# Mutating a minibinder against a SecDF P1 head subdomain protein

The target was a SecDF P1 head subdomain-containing protein from Pedobacter, possibly represented here by a single domain. Its binding site consisted of several strands and their adjoining loops.

Target sequence: MACVDNKSTGRQTKPEDGLISDAEHHIKDNPEIAQQKGPTLYTGWYYVVDSGKGIKRQLDKSKEIYFIDRHPIVTPSNFINLSIEENYEGGVEYCRLFMELDGPGSKLWAAATKKAIGKQLAFILDNRLLYVAPVFAQILNGMTVINLTNYSKEEFENFKTIIKSER

Starting minibinder, 67 residues: KKVSIQEKLNAYDMIMLAILSNKDGKEKVLKEAMKEIKKQLEKKFGDDDDLKKKIEKIEKKLKKLLK

All structures and effects on binding were computed rather than measured, and may be mistaken.

Binder helix 1 lay across the target's strands, with its Asp13 forming a salt bridge to target Arg96. Helices 1 and 2 both met the target loop carrying Phe136 and Ala137. Each variant was compared with the parent sequence, meaning the best design up to that point.

## Ala11 to Lys

Mutating binder Ala11 to Lys lowered predicted affinity. Both residues rested against target Phe136, but binder Leu41 lost contact with that ring, and the salt bridge from binder Lys54 to target Glu89 disappeared. A charged side chain may have been a poor neighbor for the aromatic ring.

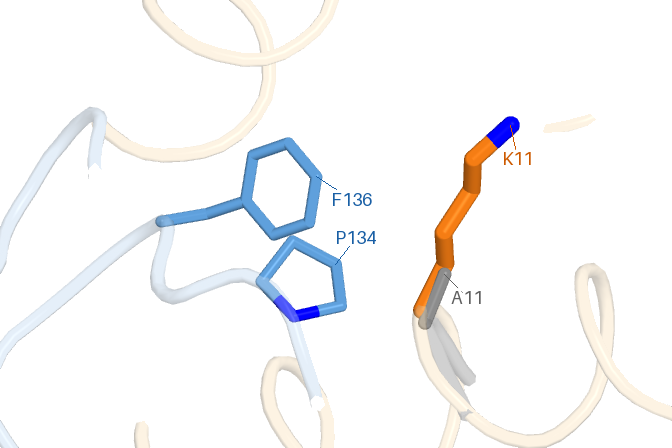
Ala11 to Lys near target Pro134 and Phe136, with the old side chain gray, the new one orange and target residues blue. These views use one predicted model apiece and draw its polar contacts as dashes; the text follows the consensus of the predictions, so the two can differ.

## Ala18 to Glu

The Ala18 to Glu variant ranked worse. Alanine in helix 1 had touched target Ala137, whereas glutamate also reached Phe136 and Ile139 and hydrogen-bonded to the loop's backbone. The cost of partly removing a carboxylate from water may have outweighed these added contacts.

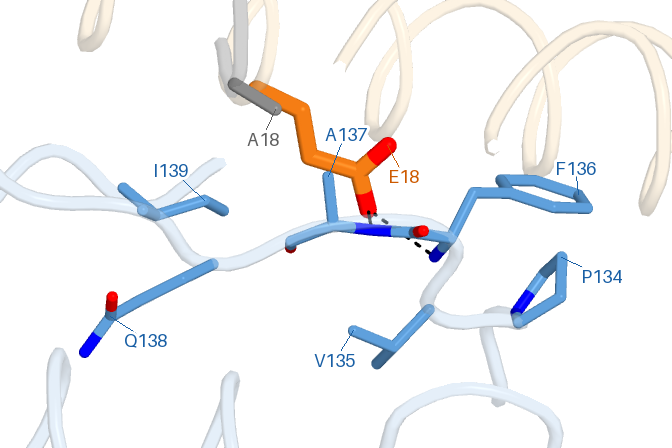
Ala18 to Glu beside the target segment from Pro134 to Ile139.

## Ala11 to Tyr

Computed binding went up when Ala11 was changed to Tyr. Tyrosine kept the contact with target Phe136 and extended to Pro134, and binder Met14 picked up both residues as well. Aromatic rings often pack well against proline and phenylalanine, which may explain the contrast with lysine. This variant became the parent sequence.

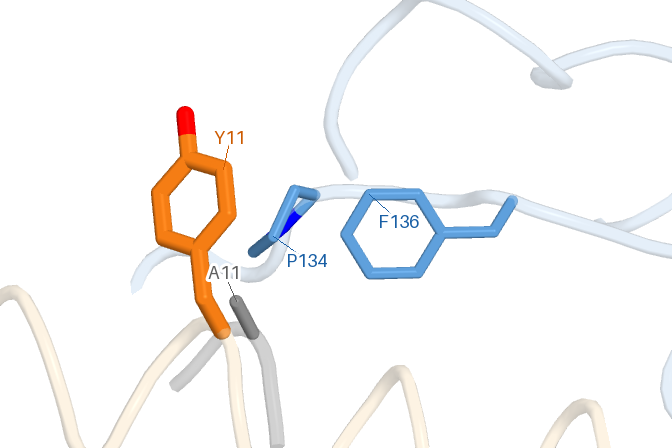
Ala11 to Tyr with target Pro134 and Phe136.

## Ala33 to Ser

Ala33 to Ser, in helix 2, was expected to hurt binding. Either residue only grazed target Phe136 and Ala137, so the contacts offered no explanation. Serine's lower helix propensity was one possible cause.

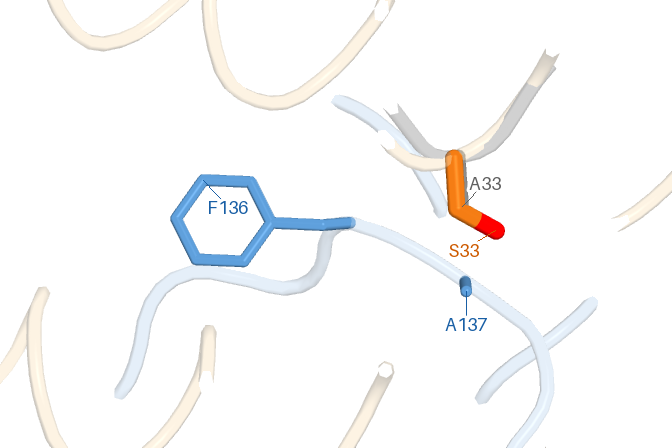
Ala33 to Ser near target Phe136 and Ala137.

## Glu36 to Ile

With Glu36 mutated to Ile, predicted affinity was far lower. This helix 2 glutamate had lain against target Ile117 and Phe136 and hydrogen-bonded to the backbone of Gly118, while isoleucine hardly reached any of them. Binder Gln40 also switched its hydrogen bond from the backbone of target Val135 to that of Gly118. The mutation probably disturbed how helix 2 sat on these loops.

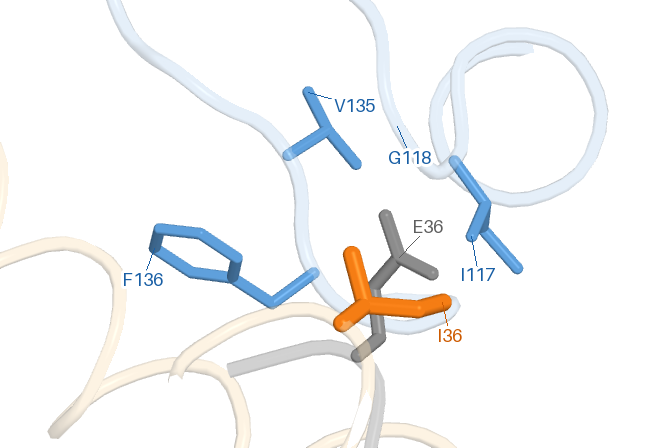
Glu36 to Ile among target Ile117, Gly118, Val135 and Phe136.

## Met14 to Ile

Changing Met14 to Ile gave a variant expected to be a weaker binder. Both side chains reached from helix 1 to target Ala133, Pro134 and Phe136, so no lost partner accounted for the result. Flexible methionine may have fitted this surface better than a stiffer, beta-branched residue.

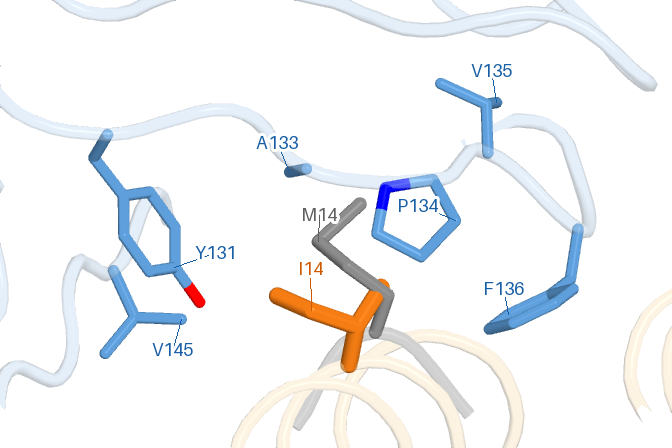
Met14 to Ile, with target residues including Ala133, Pro134 and Phe136.

## Met14 to Val

Met14 to Val also ranked worse. The shorter valine retained target Pro134 and Phe136 but no longer met Ala133. Together with isoleucine, it suggested that hydrophobicity alone was insufficient here, and that a long, unbranched side chain was preferable.

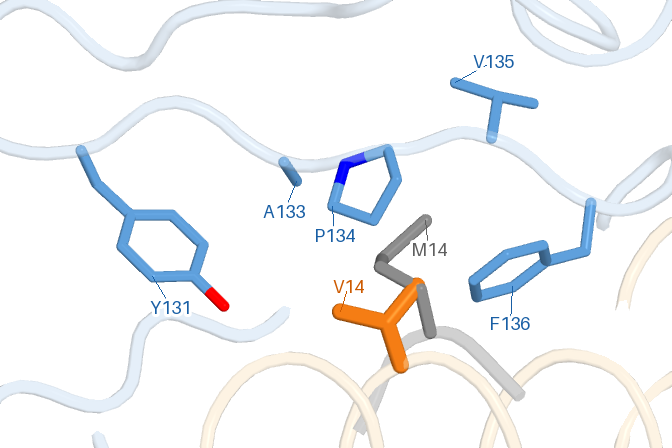
Met14 to Val beside target Tyr131 and Ala133 through Phe136.

## Asn10 to Asp

When Asn10 was mutated to Asp, computed binding went down. This helix 1 position stayed against target Tyr131 and even gained a hydrogen bond to it. Because the two side chains have nearly the same shape, the new negative charge was a plausible source of the penalty.

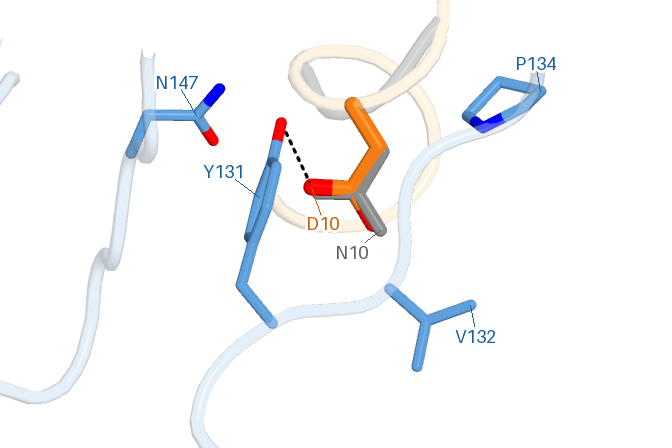
Asn10 to Asp with target Tyr131, Val132, Pro134 and Asn147.

## Gln40 to Arg

The Gln40 to Arg variant ranked far worse. Arginine still touched target Phe136 but lacked glutamine's hydrogen bond to the Val135 backbone, and binder Glu36 lost its bond to target Gly118. The same bonds had been lost with Glu36 to Ile, suggesting that this parent sequence relied on them to position helix 2.

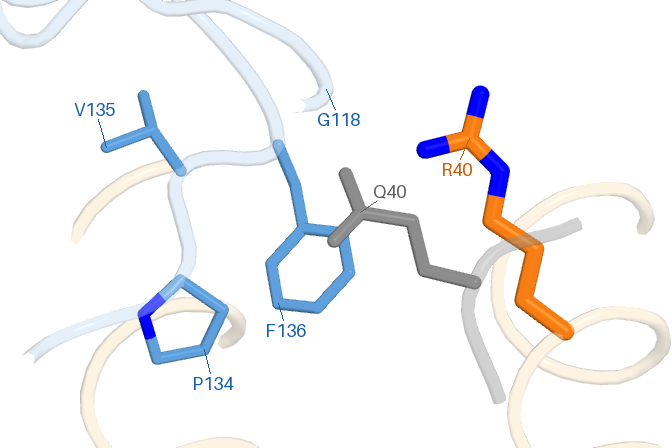
Gln40 to Arg near target Gly118, Pro134, Val135 and Phe136.

## Leu9 to Arg

Leu9 to Arg, in helix 1, raised predicted affinity. Leucine had contacted target Tyr94 and hydrogen-bonded through its own backbone to Asn147. Arginine lay against both and formed a hydrogen bond to target Thr149. Its aliphatic stem probably stood in for leucine while its tip suited the polar surroundings. The mutation was carried forward alongside Tyr11.

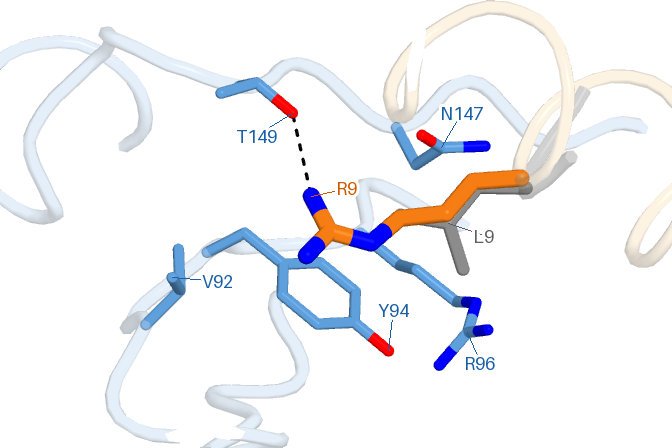
Leu9 to Arg, with target residues including Tyr94, Asn147 and Thr149.

## Tyr11 to Ala and Leu66 to Lys

Together, Tyr11 to Ala and Leu66 to Lys were expected to help, and both entered the parent sequence. The restored alanine kept target Phe136 but gave up Pro134, which binder Asn10 now touched while also hydrogen-bonding to target Tyr131. Binder Asp13 gained contact with target Val145, and binder Gln6 lost its bonds to target Thr149. Position 66, in helix 3, had no lasting contact with the target before or after.

Neither mutation could be credited alone. Since tyrosine had earlier outranked alanine, this result did not establish that removing it was itself beneficial.

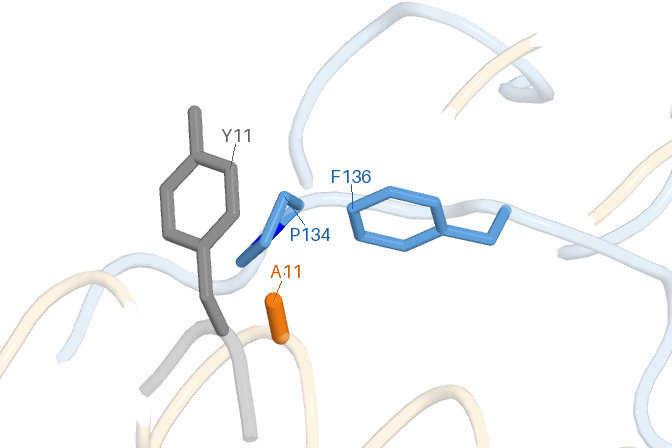
Tyr11 to Ala beside target Pro134 and Phe136.

## Gln6 to Glu and Ala18 to Ile

Combining Gln6 to Glu with Ala18 to Ile sent computed binding sharply down. Position 6 in helix 1 exchanged a hydrogen bond to target Asn147 for one to Thr149. Isoleucine added contact with target Phe136, but binder Ile37, Gln40 and Phe45 parted from target Ala137, Ile117 and Phe136, respectively. Extra bulk at position 18 may have displaced helix 2, although the new charge at position 6 could also have been responsible.

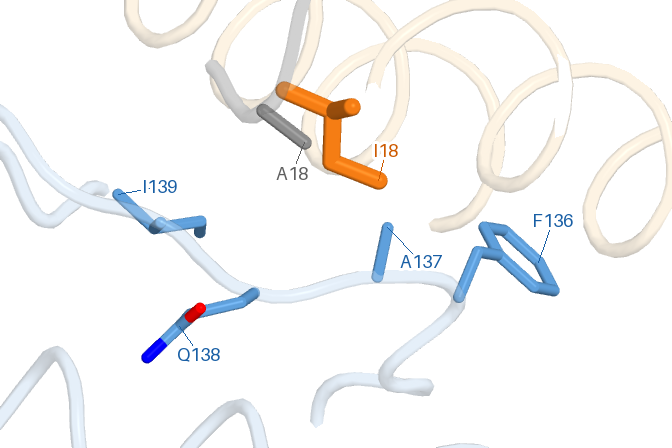
Ala18 to Ile beside the target loop from Phe136 to Ile139.

## Glu36 to Thr

Glu36 to Thr left predicted affinity about the same. Both residues leaned on target Ile117. In this parent sequence glutamate no longer bonded to target Gly118, so there may have been less to lose than when isoleucine was tried. Threonine's polarity may also have mattered. Glutamate was retained.

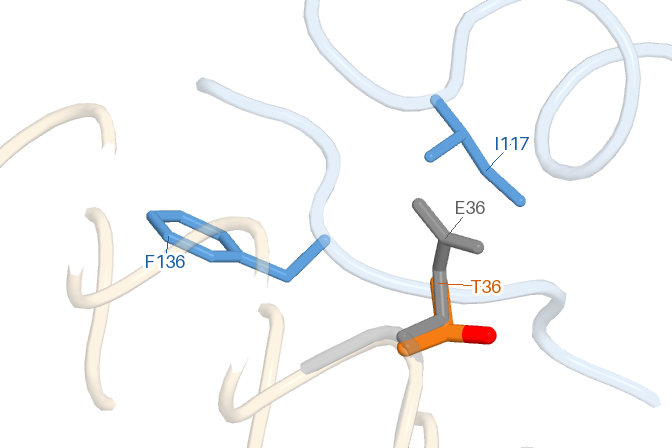
Glu36 to Thr with target Ile117 and Phe136.

## Ile5 to Pro

The Ile5 to Pro variant ranked about level with the parent sequence and was not kept. Neither residue consistently touched the target, although binder Arg9 gained a hydrogen bond to target Asn147. Proline was perhaps tolerated because it lay near the start of helix 1, where its missing amide hydrogen matters less.

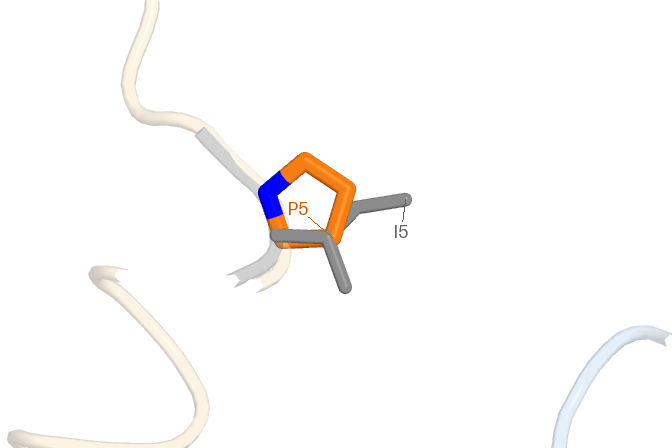
Ile5 to Pro, with no target residue close enough to be drawn.

## Asp49 to Pro

Mutating Asp49 to Pro was expected neither to help nor to hurt. This helix 3 position did not engage the target with either side chain, which probably explained its tolerance. The parent sequence stayed as it was.

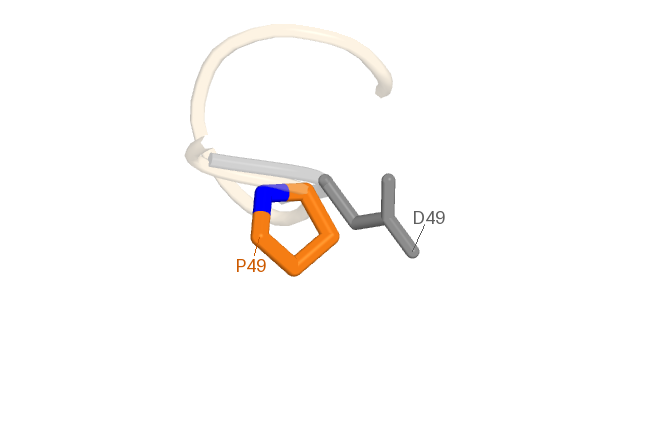
Asp49 to Pro, too far from the target for any of its residues to appear.

## Leu41 to Phe

After Leu41 was changed to Phe, computed binding was essentially unchanged. Both side chains met target Phe136 from helix 2, and new hydrogen bonds from binder Gln6 and Arg9 to target Thr149 brought no evident benefit. The position appeared to accept either hydrophobic residue, and leucine was kept.

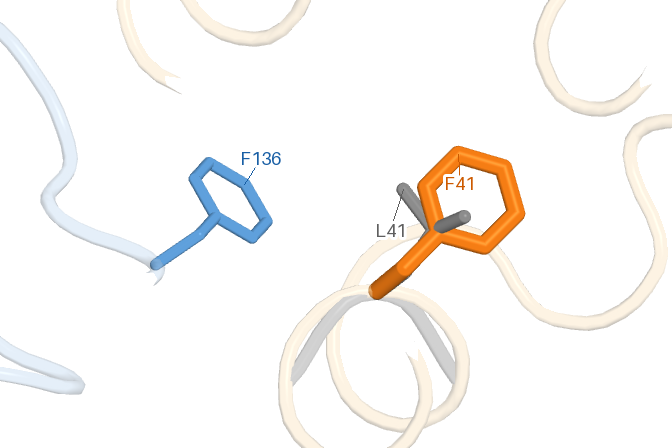
Leu41 to Phe beside target Phe136.

## The resulting design

The best design came from the variant combining Tyr11 to Ala with Leu66 to Lys, and it ranked far better than the start. With position 11 back to alanine, its only net mutations were Leu9 to Arg and Leu66 to Lys. Its interface was predicted with confidence.

Final sequence: KKVSIQEKRNAYDMIMLAILSNKDGKEKVLKEAMKEIKKQLEKKFGDDDDLKKKIEKIEKKLKKLKK

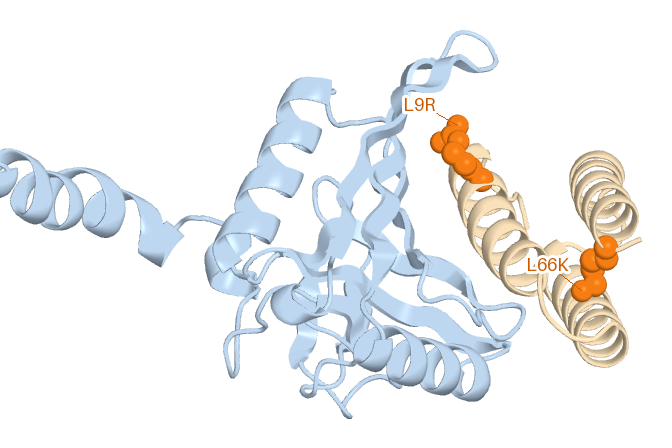
The final complex, with the target pale blue, the binder pale orange and the side chains that differ from the start as orange spheres.

## What the target wants from a binder

The predictions favored a largely hydrophobic cradle for target Phe136 and Ala137, built from binder Ala11, Ile15, Ala18, Ile37, Leu41 and Phe45. Position 11 accepted alanine or tyrosine, and position 41 leucine or phenylalanine. Nearby, flexible Met14 covered target Ala133 and Pro134, while binder Leu17 and Ser21, neither of which was varied, met target Ile139.

On the polar side, the favored design used binder Gln6, Asn10 and Asp13 to hydrogen-bond to target Asn147, paired Asp13 with target Arg96, and laid Arg9 along target Tyr94. In helix 2, the predictions preferred glutamine at position 40 and glutamate or threonine at 36, although the final model lacked the earlier bonds from these positions to the target backbone.

The predictions argued against Asp at binder position 10, Lys at 11, beta-branched residues at 14, Glu and possibly any bulky residue at 18, Ser at 33, and especially Ile at 36 or Arg at 40. Added contacts alone did not ensure higher predicted affinity, particularly when they brought a charge close to the target's hydrophobic patch.